How does a protein loop get a grip on a surface that is part oil and part bare backbone? This site on a GerMN domain-containing protein from Paenibacillus poses both problems: hydrophobic side chains line a helix and the neighbouring strands, while a strand edge offers amides and carbonyls that need hydrogen-bonding partners. Our binder is a nanobody.

Target: MWKDEIILNKLEVSHGNIILDLHVPPTALLGSGGEQFAIEALKHTFFQFGEVSSIELLVDGEHKESLMGHIDLERPMIRNEDREH

Starting nanobody: QVQLVESGGGLVQPGGSLRLSCAASGSIDNYLFMGWYRQAPGKQRELVAHILAGFIKSYADSVKGRFTISRDNAKNTVYLQMNSLKPEDTAVYYCNETRPSDGMTITRSSSRADSWGQGTQVTVSS

Computed backbone of the complex, before any changes:
């Protein structure tokens, strides 16, 4: 999938909330389509576990508007069925 | 019960390559992390590599640039491609998996394993 790798800094689980801190080297940056795919893969992976209710994504310990500069990050990400229309 | 079966170990010369496989009895999509640890005689088991969500990876500094972790969902298998092998890589290599649990913390250098395989021996010697 990726030419270069996104790296895990830290993952914490607390009361169904995931805090996921990632390092994104410049060589791992993707366009908007690839970034969207990555975000959907994260949601799919974590939300398959019934005990997980939210994901807060950090980049090198900071809340960023996006993972790679293209797609606005939800803060936090929640299950689709929990969203308001 | 989850069963993990490692294979692909062996005797190889320095500079050689091996590819380890970890076959899981359940779908690997059901695991948060899968990863590889190794243990040399008389030493503690140490983290080699993790993979999360099929694309987020972490490697021990000692193997970075030489080893690659990957996942093949169709074969329900996680791989460790080991290139440029050194005598210091000699160890039993173990596959593991981790699921989310309250209070869990995972870092680049530490992890928690919910299941382990039996191990596969890698020996790098001339």
């Amino acid at each position: 999938m990726w030419k270069d790798e996104i790296i895990l800094n830290k993952l914490e689980v607390s009361h169904g909330n995931i805090i996921l801190d990632l390092h994104v080297p410049p060589t791992a940056l993707l366009g908007s389509g690839g970034e969207q795919f990555a975000i959907e893969a994260l949601k799919h992976t974590f939300f398959q576990f019934g005990e997980v209710s939210s994901i807060e994504l950090l980049v090198d310990g900071e809340h960023k508007e996006s993972l790679m500069g293209h797609i606005d990050l939800e803060r936090p990400m929640i299950r689709n069925e929990d969203r308001e229309h | 019960q989850v069963q993990l079966v490692e294979s692909g170990g062996g005797l190889v010369q320095p500079g050689g390559s091996l590819r380890l496989s970890c076959a899981a009895s359940g779908s690997i999509d059901n695991y948060l992390f899968m990863g590889w640890y190794r243990q040399a005689p008389g030493k503690q088991r140490e983290l080699v590599a993790h993979i999360l969500a099929g694309f987020i990876k972490s490697y021990a500094d000692s193997v970075k640039g030489r080893f690659t972790i990957s996942r093949d969902n169709a074969k329900n298998t996680v791989y460790l491609q080991m290139n440029s092998l050194k005598p210091e890589d000699t160890a039993v290599y173990y596959c593991n998996e981790t699921r989310p649990s309250d209070g869990m913390t995972i870092t680049r250098s530490s992890s928690r394993a919910d299941s382990w395989g039996q191990g596969t021996q890698v020996t790098v010697s001339s």

Residues are numbered sequentially along each chain, without an antibody numbering scheme. Every structure and every shift in binding here is computed, and none is measured. Each design alters the current lead, the best nanobody so far, which at first is the starting sequence.

## Design 1

Is the variant with Phe55Leu in CDR2 and Arg99Phe, Gly103Ala and Thr105Asp in CDR3 a stronger or weaker binder than the current lead?

Prediction: Much weaker. In the lead, Phe55 nestles among target Ile6, Ala38, Ala41 and Leu42. Arg99 rests on target Phe49, Gly103 pairs backbones with target Val13, and Thr105 lies against target Lys10. The variant cannot be placed reliably on the target, so we cannot tell which change does the damage.

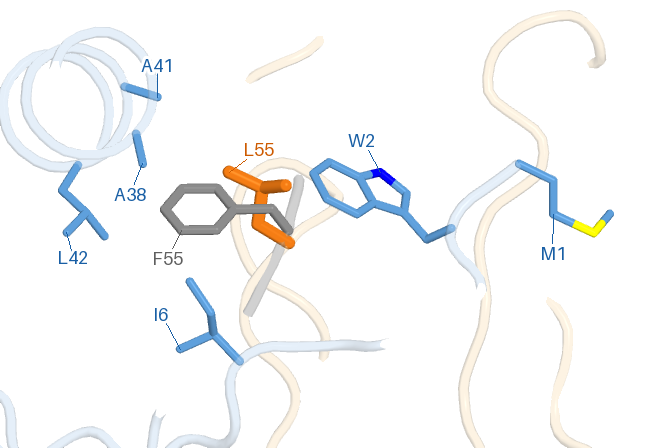
Phe55Leu near target Ile6, Ala38, Ala41 and Leu42, with the old side chain gray, the new one orange and target residues blue. These views use one predicted model apiece and draw its polar contacts as dashes; the text counts only contacts that most of the models share.

## Design 2

How does Asn30His, in CDR1, stack up against the current lead?

Prediction: Roughly level. Asparagine and histidine both only graze target Gln48 and Phe49, so the ring finds nothing new to hold. We keep Asn30.

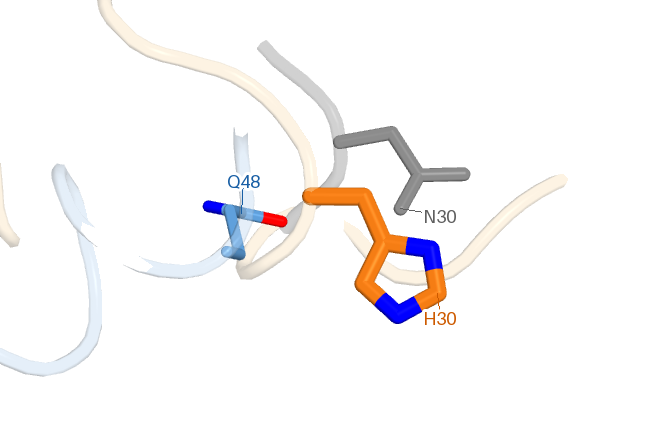
Asn30His beside target Gln48.

## Design 3

Do Asp29Ile and Phe33Leu in CDR1, with Ala53Val in CDR2, tighten the hold on the target?

Prediction: Seemingly not; the grip stays similar. Residue 29 bonds to target Gln48 through its backbone, which isoleucine does equally well. Val53 extends alanine's contact with target Thr45 to Ala41 and Leu42, but Leu33 gives up phenylalanine's packing on target Leu8 and Leu11. Gains and losses may cancel, and the lead stands.

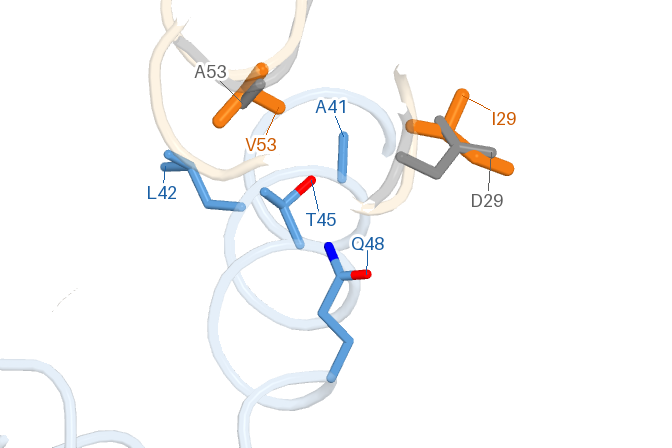
Ala53Val and Asp29Ile with target Ala41, Leu42, Thr45 and Gln48.

## Design 4

Can Ser101Val, Met104Asn and Arg108Ser, all in CDR3, be regarded as beneficial?

Prediction: No, they are inconsequential together. Residue 101 skims target Val13 either way. Asn104 keeps the backbone bond to that valine but loses methionine's packing, and Ser108 lets go of target Ile7, Leu8 and Asn9. Those side-chain contacts appear dispensable, and the lead is unchanged.

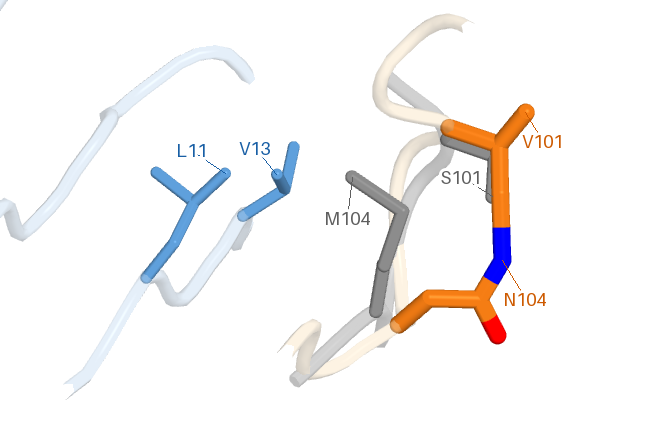
Met104Asn and Ser101Val near target Leu11 and Val13.

## Design 5

Does Ser58Asn, in CDR2, make a stronger or weaker binder?

Prediction: Stronger. Serine hardly reaches target Leu8, whereas the longer asparagine packs against it and hydrogen-bonds to its backbone. Nearby, binder Ile56 gains contact with target Ile7, although binder Lys57 loses its backbone bond to Leu8. An amide side chain can mimic a peptide group, which probably suits this strand edge. This design becomes the current lead.

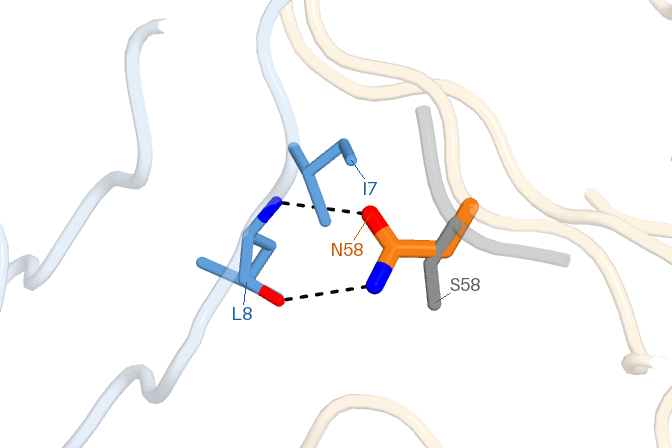
Ser58Asn beside target Ile7 and Leu8.

## Design 6

Where do the CDR3 changes Pro100Tyr, Ile106Leu and Arg108Trp stand against the current lead?

Prediction: About even. Tyr100 retains proline's contacts with target Phe49 and Val52, adds Val13 and hydrogen-bonds to Glu51. Leu106 keeps the backbone pairing with target Leu11, but Trp108 forfeits arginine's hydrogen bonds to target Asn9. It looks like a trade, and we adopt none of it.

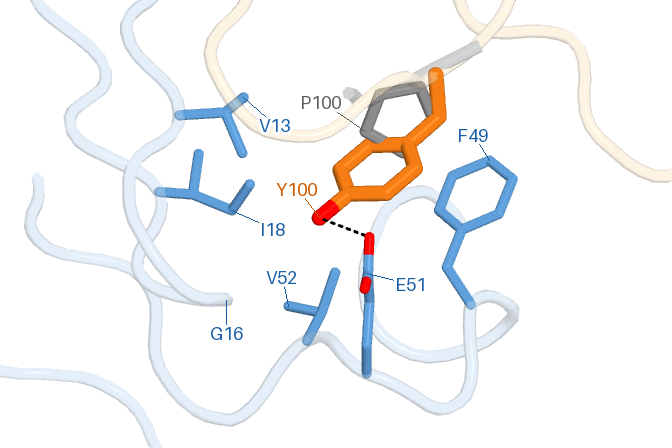
Pro100Tyr among target Val13, Phe49, Glu51 and Val52.

## Design 7

With Leu52Ile and Ala53Tyr in CDR2 and Thr105Phe in CDR3, does the nanobody hold on more tightly?

Prediction: Seemingly not; its grip loosens greatly. Binder residues 52 and 53 still meet target Phe46 and Thr45, respectively, and Phe105 adds target Glu12 to its contact with Lys10. Yet binder Asn58 loses its bond to the target backbone, and binder Phe55 slips off target Ala38. Perhaps the bulky tyrosine displaces CDR2, though no design isolates it. The lead stays.

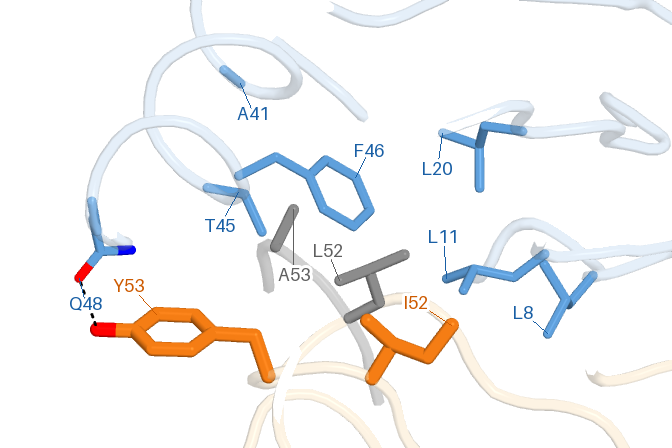
Leu52Ile and Ala53Tyr near target Leu20, Ala41, Thr45 and Phe46.

## Design 8

Is Lys57Gly, in CDR2, beneficial for engaging the target?

Prediction: No, it is detrimental. Glycine preserves the backbone bond to target Ile6 but removes lysine's packing and salt bridge with target Glu5. The lost charge pair is a likely cause, and glycine's flexibility may add to the cost. We keep Lys57.

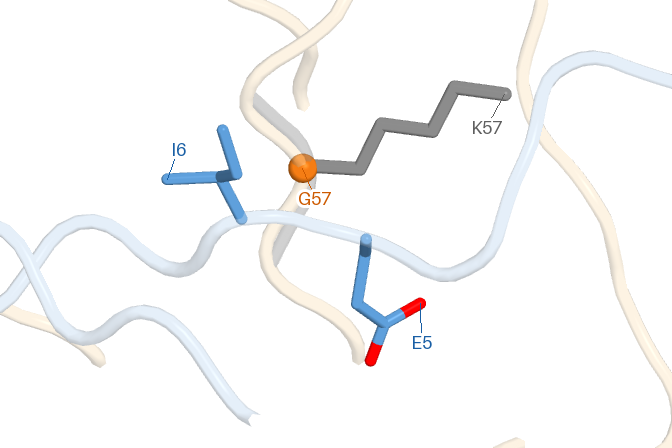
Lys57Gly beside target Glu5 and Ile6.

## Design 9

Is the nanobody stronger or weaker with Ala53Leu, Ile56Phe and Asn58Arg in CDR2 and Ile106Tyr in CDR3?

Prediction: Far weaker. In the lead, Ala53 touches target Thr45, Ile56 fits among target Ile6, Ile7, Leu8 and Leu22, and Asn58 and Ile106 both lean on target Leu8. Every replacement is larger, so crowding is plausible, but there is no trustworthy bound structure to inspect. We discard the set.

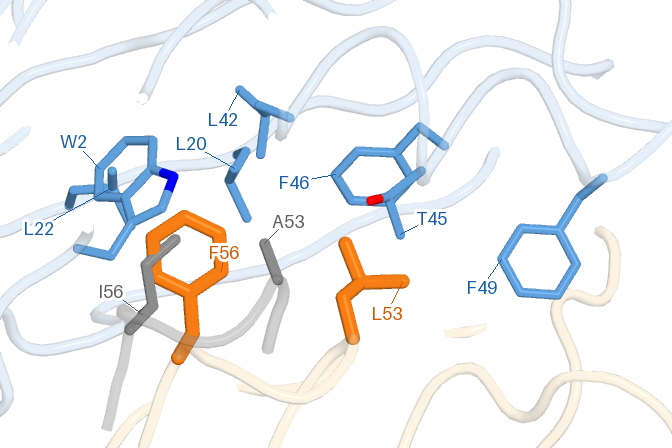
Ile56Phe and Ala53Leu near target Leu22, Leu42, Thr45 and Phe46.

## Design 10

How do Asn30Leu, Asn58Glu, Tyr59Trp and Ile106Thr, spread over all three CDRs, compare with the current lead?

Prediction: Behind it. Leu30 remains peripheral, Trp59 finds target Ile7, and Thr106 keeps the backbone pairing with target Leu11. Glu58 still packs on target Leu8 but no longer bonds to its backbone. A carboxylate cannot donate a hydrogen bond as an amide can, which may explain part of the decline. The lead is retained.

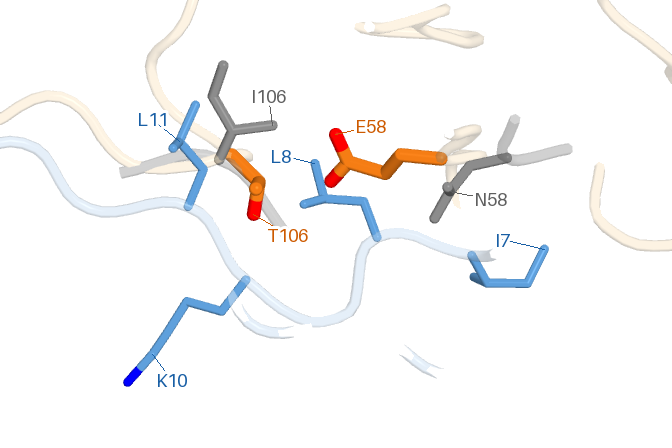
Ile106Thr and Asn58Glu along target Ile7, Leu8, Lys10 and Leu11.

## Design 11

Do Asp29Ser and Tyr31Phe in CDR1, with Ser109Thr and Ser110Asn in CDR3, give a firmer hold?

Prediction: Seemingly yes. Binder residue 31 only brushes target Gln48 and Phe49, before and after, and the others make no lasting contact in either design. The contacts do not explain this gain. All four changes enter the current lead.

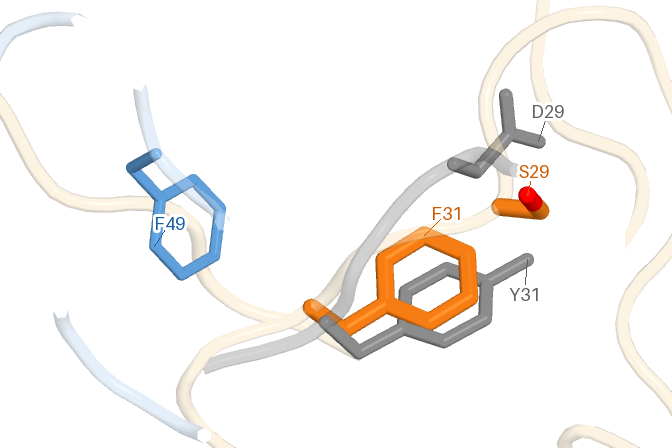
Tyr31Phe and Asp29Ser, with target Phe49.

## Design 12

Can Ile56Leu, in CDR2, be counted as beneficial?

Prediction: No, it is severely detrimental. Leucine keeps target Ile6 and Leu22 and picks up Trp2, but abandons Ile7 and Leu8. Binder Phe55 also loses target Ile6. Why should an isomer matter so much? Isoleucine branches at the beta carbon, which favors strand geometry and puts bulk near the backbone, and this pocket seems to need that shape. Ile56 stays.

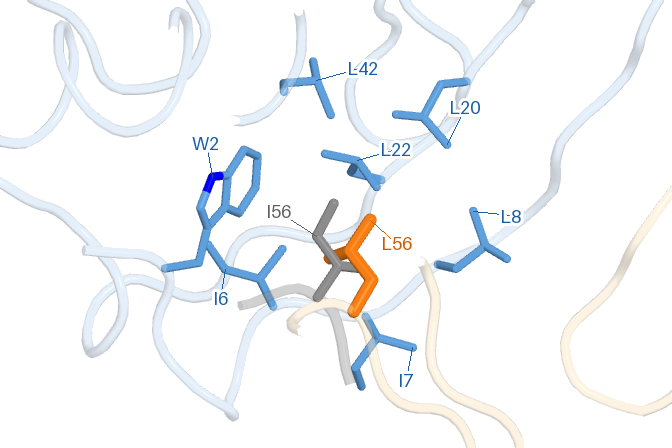
Ile56Leu among target Trp2, Ile6, Ile7, Leu8 and Leu22.

## Design 13

Is the Arg112Pro variant, altered in CDR3, a stronger or weaker binder?

Prediction: Neither, about on par with the current lead. Residue 112 has no steady partner on the target as arginine or proline. Binder Phe33 loses contact with target Leu11 at no apparent cost. We leave the lead as it is.

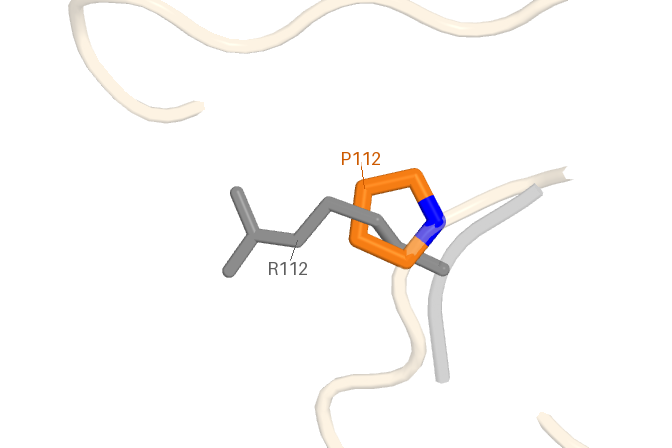
Arg112Pro, with no target residue close enough to draw.

## Design 14

How does Ile56Leu fare against the current lead when joined by Tyr59Arg in CDR2 and Pro100Ser and Arg108Lys in CDR3?

Prediction: Far behind it. Leu56 again leaves target Ile7 and Leu8, this time reaching Phe46. Ser100 surrenders proline's packing on target Phe49 and Val52, Arg59 finds no stable partner, and Lys108 stays near target Asn9. Leucine alone produces a large predicted loss, so it may suffice here too. Nothing carries forward.

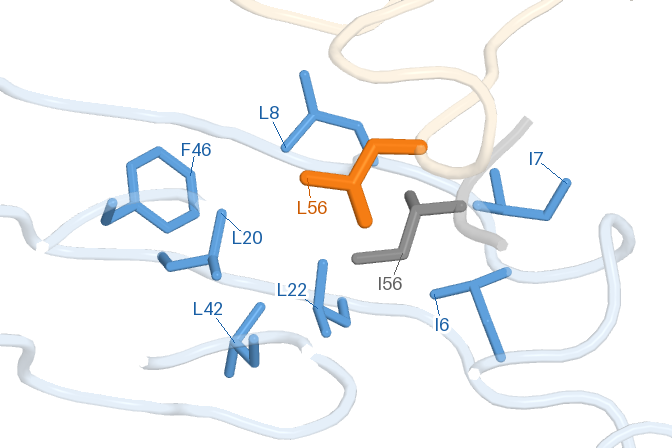
Ile56Leu among target Ile6, Ile7, Leu8, Leu22 and Phe46.

## Design 15

Does Asp102Lys, in CDR3, make the nanobody cling more tightly?

Prediction: Seemingly not; its grip is much the same. Aspartate hydrogen-bonds to the backbone of target His15, while lysine merely skirts target Val13. That bond is probably worth little, perhaps because water competes for it. The lead keeps Asp102.

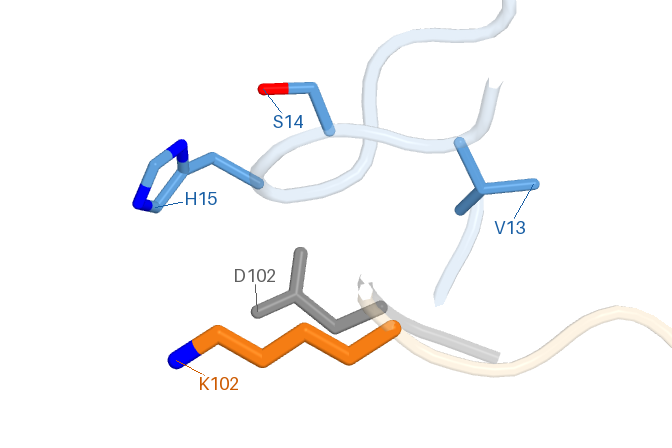
Asp102Lys near target Val13, Ser14 and His15.

## Design 16

Are Phe33Ile in CDR1, Ile56Val in CDR2 and Arg112Pro in CDR3 beneficial together?

Prediction: Yes, they are. Val56 remains beta-branched and preserves isoleucine's contacts with target Ile6, Ile7, Leu8 and Leu22. Ile33 withdraws from target Leu11 and scarcely meets Leu8, while binder Leu52 gains target Leu20. Smaller side chains may let the hydrophobic surfaces settle together. Pro112, still away from the target, does little alone, but we cannot divide the credit further. This becomes the current lead.

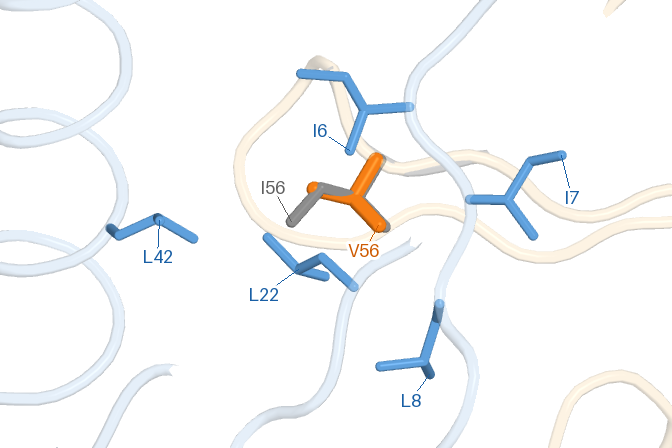
Ile56Val among target Ile6, Ile7, Leu8, Leu22 and Leu42.

## Design 17

Does Leu32Gln, in CDR1, strengthen or weaken binding?

Prediction: It weakens it greatly. Leucine packs against target Phe46 and Phe49, whereas glutamine holds neither, and binder Leu52 loses target Leu20. A polar amide is probably costly to bury against these aromatic rings. We keep Leu32.

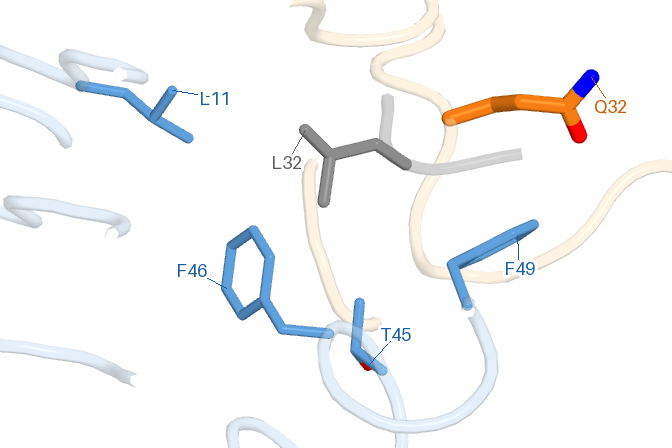
Leu32Gln near target Leu11, Thr45, Phe46 and Phe49.

## What this target asks for

The best nanobody is design 16, which combines Asp29Ser, Tyr31Phe, Phe33Ile, Ile56Val, Ser58Asn, Ser109Thr, Ser110Asn and Arg112Pro. It has a confidently modelled interface and is predicted to bind far better than the start.

Final nanobody: QVQLVESGGGLVQPGGSLRLSCAASGSISNFLIMGWYRQAPGKQRELVAHILAGFVKNYADSVKGRFTISRDNAKNTVYLQMNSLKPEDTAVYYCNETRPSDGMTITRTNSPADSWGQGTQVTVSS

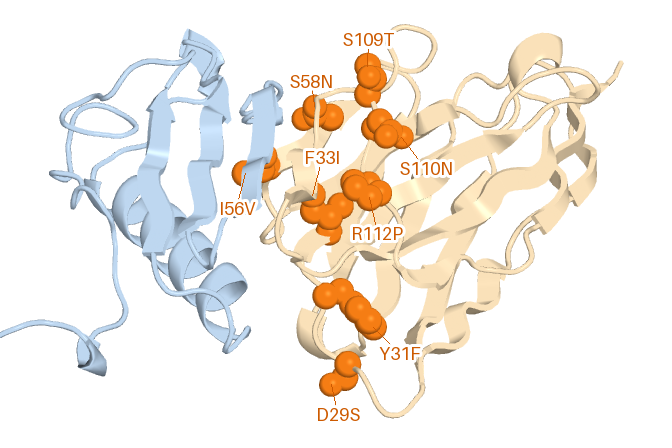
The final complex, with the target pale blue, the binder pale orange and side chains that differ from the start as orange spheres.

The predictions favor a closely fitted hydrophobic centre. On the binder, that means leucine at 32 against target Phe46 and Phe49, and beta-branched valine or isoleucine at 56 against target Ile6, Leu8 and Leu22. Binder Leu52, Ala53 and Phe55 complete the packing on the helix, though none is tested alone.

Along the target's strand edge, they favor binder Lys57 opposite target Glu5 and the amide of binder Asn58 at the backbone of target Leu8. CDR3 continues the backbone pairing through residues 103, 104 and 106, while side chains at 102, 104, 108 and 112 seem more forgiving.

They disfavor polar glutamine at binder position 32, leucine at 56 and glycine at 57. On less direct evidence, they also argue against bulky residues at 53 and against giving up the hydrogen bond at 58.